Changing a nanobody's interface with a pseudouridine synthase

The target is tRNA pseudouridine32 synthase / 23S rRNA pseudouridine746 synthase from Gammaproteobacteria.

Target sequence: MPLDPDFIYDPPQSDLEILYEDTDLIAINKPAGLLSVMGRLPEHQDSAYWRILQKIPQAKVLHRLDMATSGILIFAKHREAEVAMSR

Starting nanobody, numbered sequentially along the chain: QVQLVESGGGLVQAGGSLRLSCAASGSTTIIDLMGWYRQAPGKQRDFLAVIFIDGSTNYADSVKGRFTISRDNAKNTAYLQMNSLKVEDTAVYYCAAVDLRPESYNYWGQGTQVTVSS

The predicted pose of the binder on its target:
């Protein structure tokens, strides 16, 4: 669902559950109610990608899940991994 | 396109065991990540277990020691062995998969019902 302009964003505050990590990739269990990537508005900055960037500054988005959806979300830890995944 | 089909659900008494299967079809490559979630009525979908192409695994704390995930890479199939089942394990169980190549795609199965009776 696209965000309603009157919608109040209140994502889960618990630490992200890390499902897998190696030198190239990190996979998390994205909880329902958390954005995959930052939105335009300052109040939409808190997202899975934002939280990952705090520990892995070179991380890149590979795919997204809808805010309401929980599931496995995978980030590349650096550009070379991102490029390798796009082939 | 990859399609995931769960099987092995059903009715079981508390303390019993079930083995779920998730077969992935339509892929020419071995799927990188396969996992299991479950959803009880009125609750959020919960992560249970994940297995990677190299065989490494991770489990939710609530099922460690009782559930074991495994896979057969030749068949692109993941399994969930569920032992010491409790009434609170009653849920629809969903297979999840992520195929990182050629691009990252998420897949879900339609779910299989597991009902644990006392």
């Amino acid at each position: 669902m696209p965000l309603d302009p009157d919608f109040i964003y209140d994502p889960p505050q618990s630490d992200l559950e890390i499902l897998y990590e190696d030198t190239d990739l990190i996979a998390i269990n994205k909880p329902a109610g958390l954005l995959s990537v930052m939105g335009r508005l300052p109040e939409h900055q808190d997202s899975a990608y934002w939280r990952i960037l705090q520990k892995i500054p070179q991380a890149k988005v590979l795919h997204r899940l809808d805010m309401a959806t929980s599931g496995i979300l995978i980030f590349a830890k650096h550009r070379e991994a991102e490029v390798a995944m796009s082939r | 396109q990859v399609q995931l089909v769960e099987s092995g659900g059903g009715l079981v008494q508390a303390g019993g065991s079930l083995r779920l299967s998730c077969a992935a079809s339509g892929s020419t490559t071995i799927i990188d990540l396969m996992g299991w979630y479950r959803q009880a009525p009125g609750k959020q979908r919960d992560f249970l277990a994940v297995i990677f192409i190299d065989g490494s695994t991770n489990y939710a704390d609530s099922v460690k020691g009782r559930f074991t995930i495994s896979r057969d890479n030749a068949k692109n199939t993941a399994y969930l062995q569920m032992n010491s089942l409790k009434v609170e394990d009653t849920a629809v169980y969903y297979c999840a998969a992520v195929d990182l190549r050629p691009e990252s795609y998420n897949y879900w199965g339609q779910g299989t019902q597991v009902t644990v009776s006392s």

Every structure here, and every gain, loss or tie in binding, was computed rather than measured.

1. L100H/P102R was predicted to bind about as tightly as the starting design, which remained the template. In CDR3, Leu100 had packed against the target's Ile74 and Met85. Histidine kept Met85, hydrogen-bonded to its backbone and traded Ile74 for His63, while Arg102 only grazed the target. Gains and losses may have cancelled out.

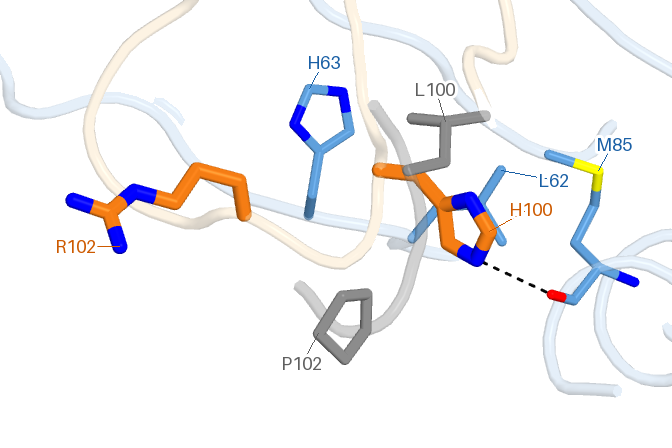
L100H/P102R near target Leu62, His63 and Met85, with old side chains gray, new ones orange and target residues blue. Here and below, any dashes link polar atoms that lie close in one sampled model; some don't hold up in repeat predictions, and the text doesn't count them.

2. L100S/S104G was predicted to bind more weakly, with no reliable pose. Serine lacks the bulk Leu100 had set against the target's Ile74 and Met85, and glycine removed the side chain lying on His63. Either loss could have loosened CDR3.

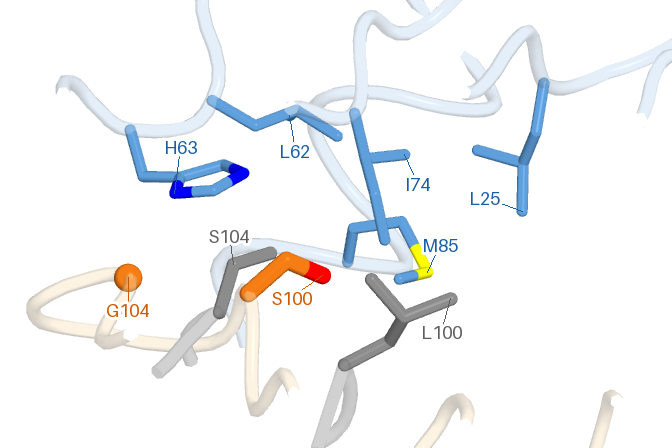
L100S/S104G with target Leu62, His63, Ile74 and Met85.

3. F52Y/D54E/Y105Q was predicted to bind more tightly and became the template. In CDR2, Tyr52 kept phenylalanine's contact with the target's Tyr20 and added Leu25, and the binder's Leu33 also reached Tyr20. Positions 54 and 105 had no lasting contacts before or after. Broader hydrophobic packing may have helped, although no change was tested alone.

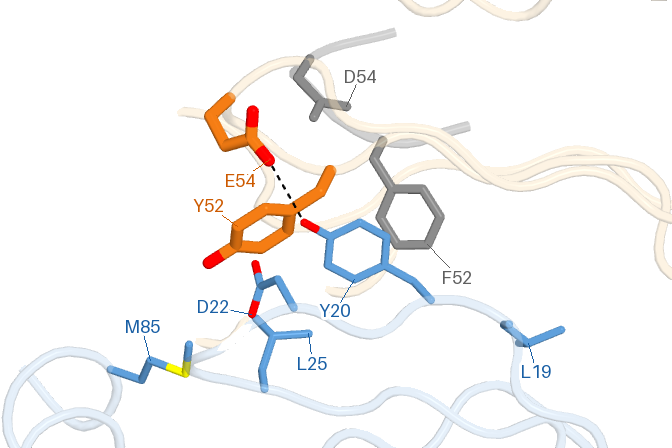
F52Y/D54E near target Tyr20, Asp22 and Leu25.

4. For D99N/S104H, the prediction was weaker binding. Position 99 stayed off the target, and His104 rested on the target's His63 as serine had. The binder's Asn106 lost its packing against Ile72, perhaps because the larger ring displaced CDR3, though Leu33 and Leu100 gained contacts.

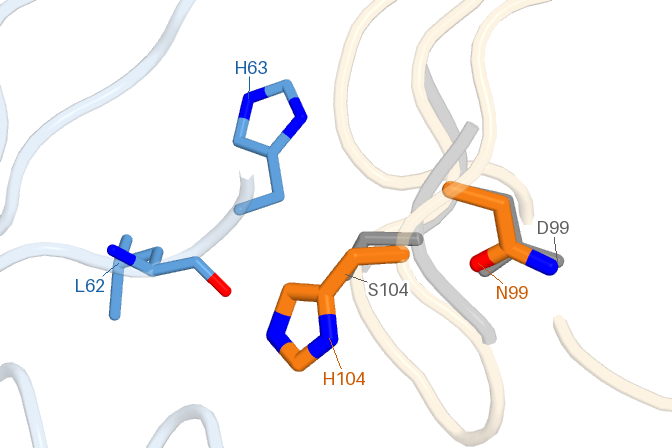
D99N/S104H with target Leu62 and His63.

5. L33Q/N58K was predicted to bind much more weakly, and no convincing complex emerged. Leu33 in CDR1 had touched the target's Tyr20 and Ile72, a greasy surface ill suited to glutamine's amide. Asn58 in CDR2 had packed on the target's Leu19 and hydrogen-bonded to its backbone, which a long lysine might not reproduce.

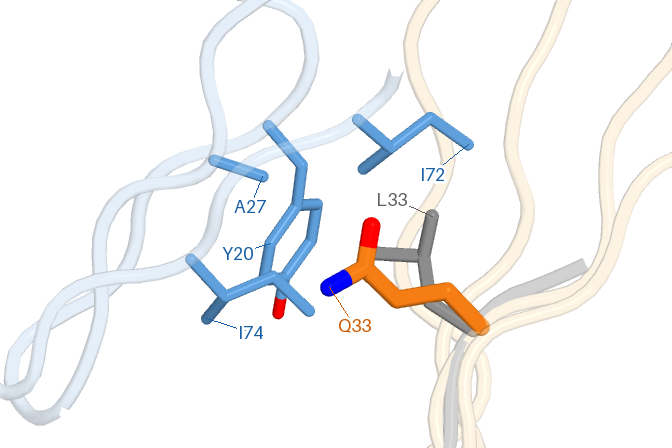
L33Q overlaid on the template's pose near target Tyr20, Ile72 and Ile74.

6. D99N/P102L gave tighter predicted binding and was carried forward. Neither CDR3 position held a steady contact before or after, but the binder's Leu33 gained the target's Ile74 and Leu100 gained Met85. The benefit may have been indirect, through loop shape. Mutant 4 shared D99N and both new contacts, which casts suspicion on its His104.

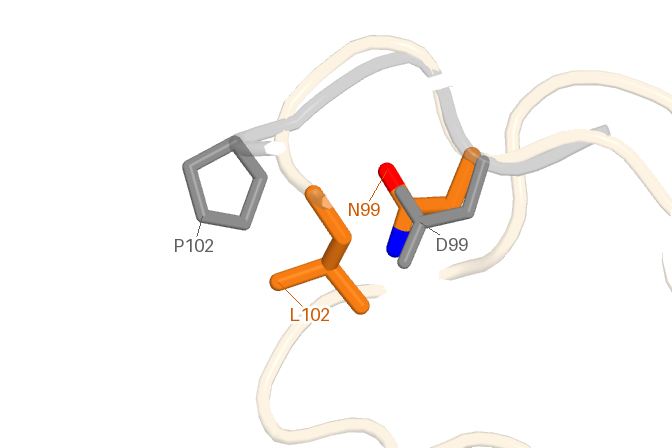
D99N/P102L, with no target residue close enough to draw.

7. With L33T/V98T, predicted binding was far weaker and the pose was uncertain. Leu33 and CDR3's Val98 had both covered the target's Ile72 and Ile74. Threonine is shorter than leucine, and although shaped like valine, it brings a hydroxyl that is probably costly to bury against isoleucines.

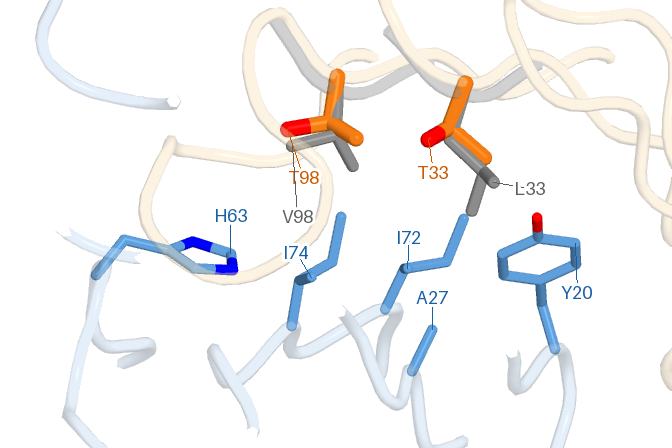
L33T/V98T overlaid on the template's pose near target Ile72 and Ile74.

8. N58W/L100V/S104A was predicted to bind much more weakly. Trp58 spread across the target's Ile18 to Glu21 but gave up the hydrogen bond to Leu19's backbone. Val100 no longer reached the target's His63, and Ala104 lost the backbone hydrogen bond and most of the packing that serine had there. Extra surface apparently could not replace these specific contacts.

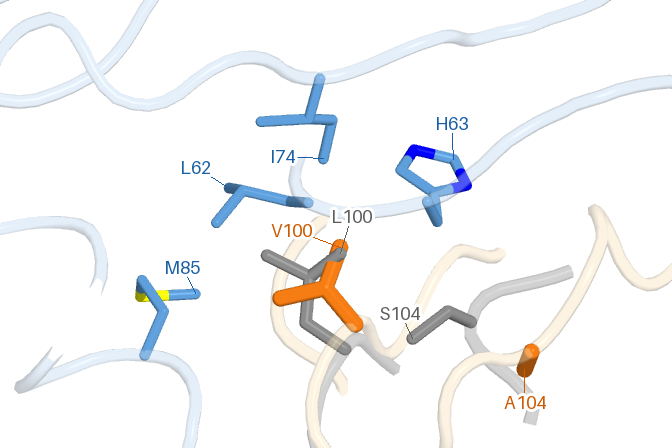
L100V/S104A with target Leu62, His63, Ile74 and Met85.

9. Y52E/L100R/N106Y also came out far weaker in prediction, without a dependable pose. Charges replaced Tyr52, on the target's Tyr20 and Leu25, and Leu100, on Leu62, His63, Ile74 and Met85. A bulky ring replaced CDR3's Asn106, which had hydrogen-bonded to the backbone of the target's Ile72. Any of these could have disrupted the fit.

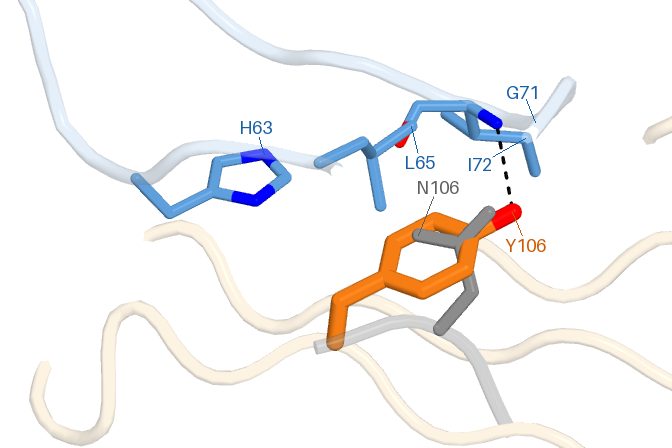
N106Y near target His63, Leu65, Gly71 and Ile72.

10. L33Q/V98G was expected to bind much more weakly, and the model could not place it with confidence. One residue covering the target's Ile72 and Ile74 became polar and the other lost its side chain. Like mutant 7, this suggested that the patch needs nonpolar cover.

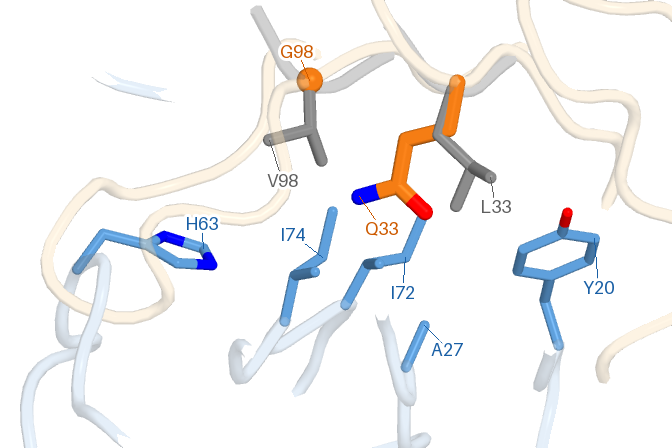
L33Q/V98G overlaid on the template's pose near target Ile72 and Ile74.

11. E54D/S56N was predicted to bind more tightly and took over as the template. Restoring Asp54 still left a negative charge near the target's Asp22, and Asn56 lay against Tyr20 as serine had. The binder's Val50 lost its contact with Leu19. These contacts did not explain the improvement.

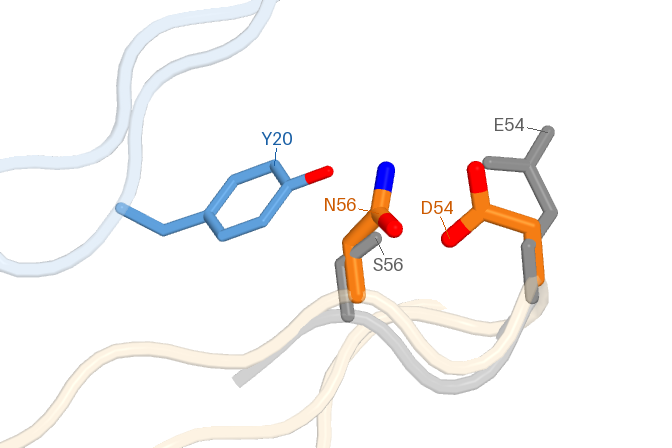
E54D/S56N beside target Tyr20.

12. Y52W/N58K left predicted binding essentially unchanged, so the template stayed. The pose shifted, with Trp52 keeping the target's Tyr20 and exchanging Leu25 for Ala27. Lys58 still touched Leu19 but lost the backbone hydrogen bond, while the binder's framework Tyr37 gained one to the target's Asn29, possibly compensating. Lysine being tolerated here made L33Q the likelier problem in mutant 5.

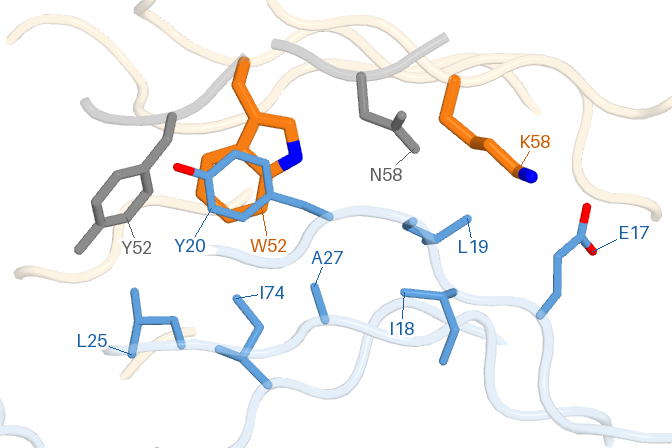
Y52W/N58K near target Leu19, Tyr20, Leu25 and Ala27.

13. D54S/N106I was predicted to bind far more weakly. Ser54 removed the like-charge pairing with the target's Asp22, and Ile106 added packing on Leu65. However, isoleucine's side chain cannot hydrogen-bond to Ile72's backbone, and the binder's Ser104 also lost its bond to His63. Those polar anchors probably outweighed the gains.

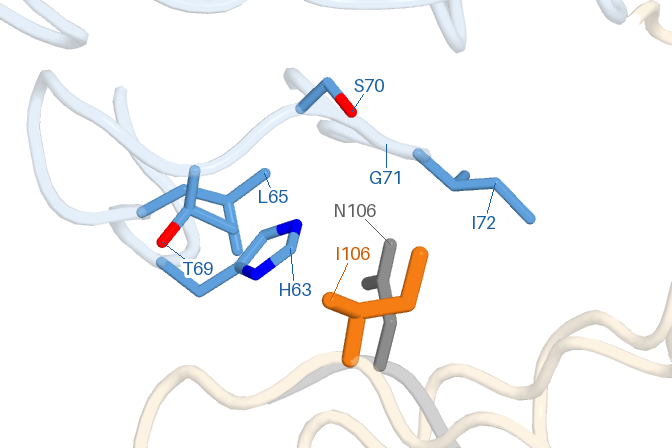
N106I near target Leu65, Gly71 and Ile72.

14. Much weaker binding was predicted for Y52D/D54T/L100G. Asp52 only skimmed the target's Tyr20, Thr54 made no lasting contact, and Gly100 kept just a trace of Met85 from leucine's broad footprint. Stripping large side chains from both hydrophobic patches was the likely cause.

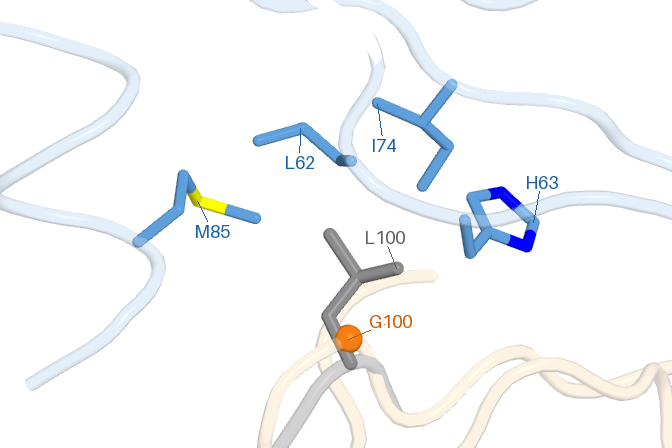
L100G with target Leu62, His63, Ile74 and Met85.

15. N58L/R101M was predicted to bind much more weakly and produced no trustworthy pose. Leucine is close to asparagine in size but lacks the amide that had bonded to the backbone of the target's Leu19. CDR3's Arg101 had only brushed the target's Met85 and Arg87, though a role in loop shape or solvation could not be excluded.

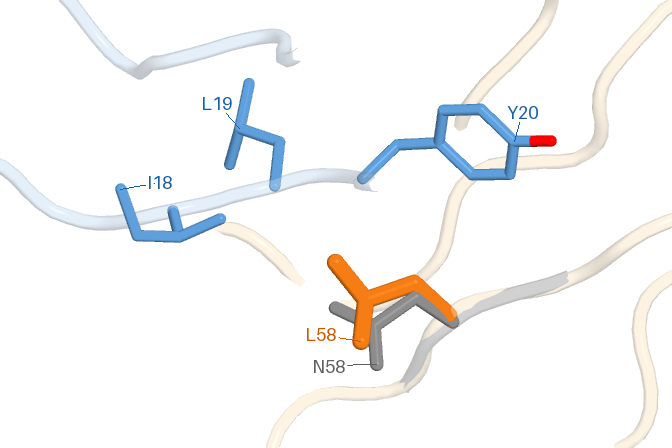
N58L overlaid on the template's pose near target Ile18, Leu19 and Tyr20.

16. For N56F/S104T, computed binding was far weaker. Phe56 did not stack on the target's Tyr20, instead losing that contact and grazing Leu19. Thr104 kept His63 and reached Ile74 but lost the backbone hydrogen bond. One or both sites may have had little room for added bulk.

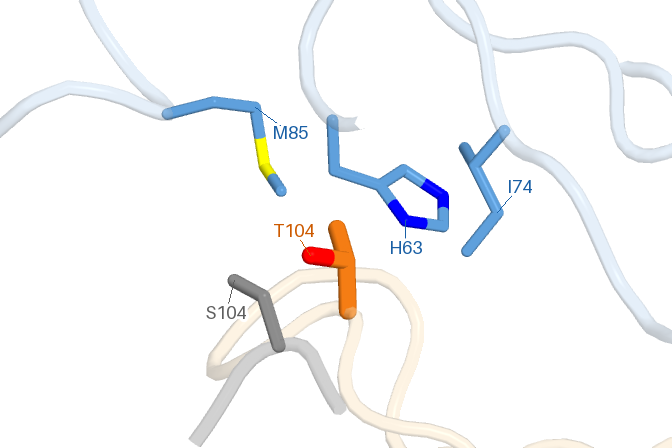
S104T near target His63, Ile74 and Met85, with the template overlaid on the new pose.

17. Y52F/N106M was likewise predicted to bind much more weakly. Phe52 retained the target's Tyr20 and Leu25. Met106 behaved like the isoleucine of mutant 13: it gained Leu65, but the hydrogen bonds to the target's Ile72 and His63 both disappeared. That repeat pointed toward Asn106, without isolating it.

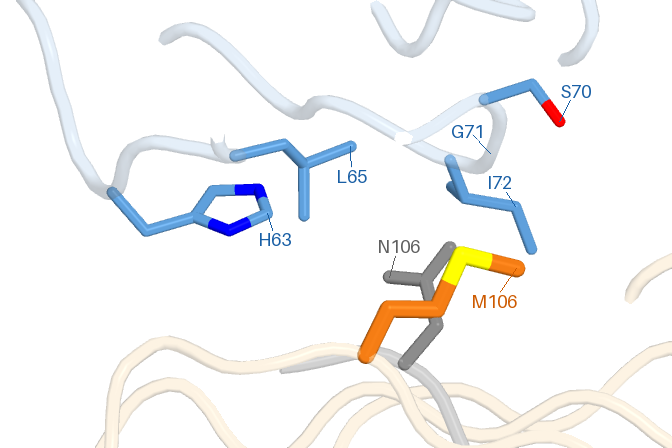
N106M near target Leu65, Gly71 and Ile72.

18. D32V/Y52F/V98M gave far weaker predicted binding. In CDR1, Val32 lost aspartate's faint contact with the target's Met85, and Phe52 kept Tyr20 but not Leu25. Met98 extended beyond Ile72 and Ile74 to His63, while the binder's Leu33 moved from Ile74 to Ile72. The longer methionine may have crowded this patch.

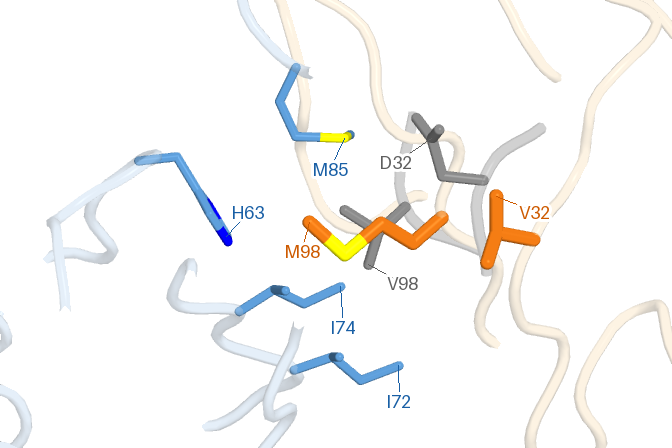
D32V/V98M with target His63, Ile72, Ile74 and Met85.

19. D32K/L33Q/S104A was predicted to bind much more weakly, with its placement unresolved. It reversed a charge near the target's Met85, put an amide where leucine had met Ile74, and trimmed the serine on His63. Every mutant replacing Leu33 lost a reliable pose, although each carried other changes too.

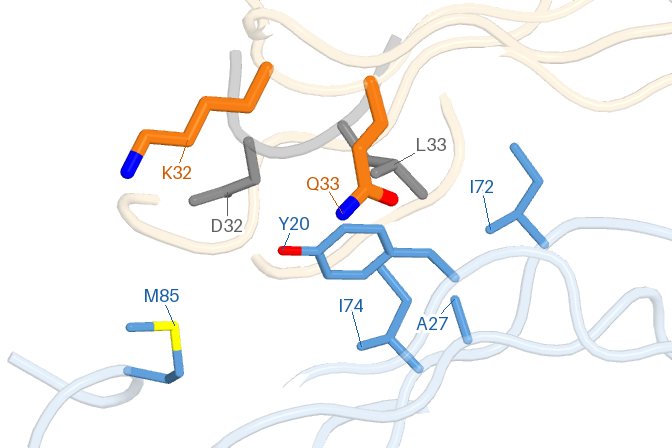
D32K/L33Q near target Tyr20, Ile72, Ile74 and Met85.

The best design was mutant 11, carrying F52Y/S56N/D99N/P102L/Y105Q, with position 54 back at its original aspartate. It was predicted to bind much more tightly than the starting nanobody, and its modelled interface was moderately confident.

Final sequence: QVQLVESGGGLVQAGGSLRLSCAASGSTTIIDLMGWYRQAPGKQRDFLAVIYIDGNTNYADSVKGRFTISRDNAKNTAYLQMNSLKVEDTAVYYCAAVNLRLESQNYWGQGTQVTVSS

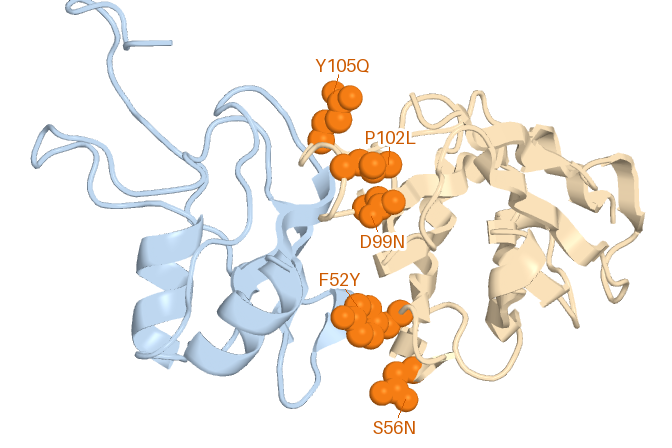
The final complex, with the target pale blue, the binder pale orange and side chains that differ from the start as orange spheres.

The predictions favor compact hydrophobic residues, Leu33 and Val98, over the target's Ile72 and Ile74, and a full-sized leucine at 100 against Leu62, His63, Ile74 and Met85. On the target's Tyr20 and Leu25 they favor an aromatic at 52, with Val50 and Asn56 alongside. The framework's Tyr37 and Phe47 add packing on Ile72 and Leu19. Around these patches, small polar residues supply hydrogen bonds: Asn58 to the target's Leu19 backbone, Asn106 to its Ile72 backbone, and Ser104 at His63.

Since changes always came in groups, the cautions are inferences. The predictions argue against polar residues at 33 or 98, acids at 52, shrinking 100, enlarging 104, and trading the asparagines at 58 or 106 for hydrophobic bulk. Mutants that removed the charge at 54 near the target's Asp22 were no better, and additional contacts alone did not ensure tighter predicted binding.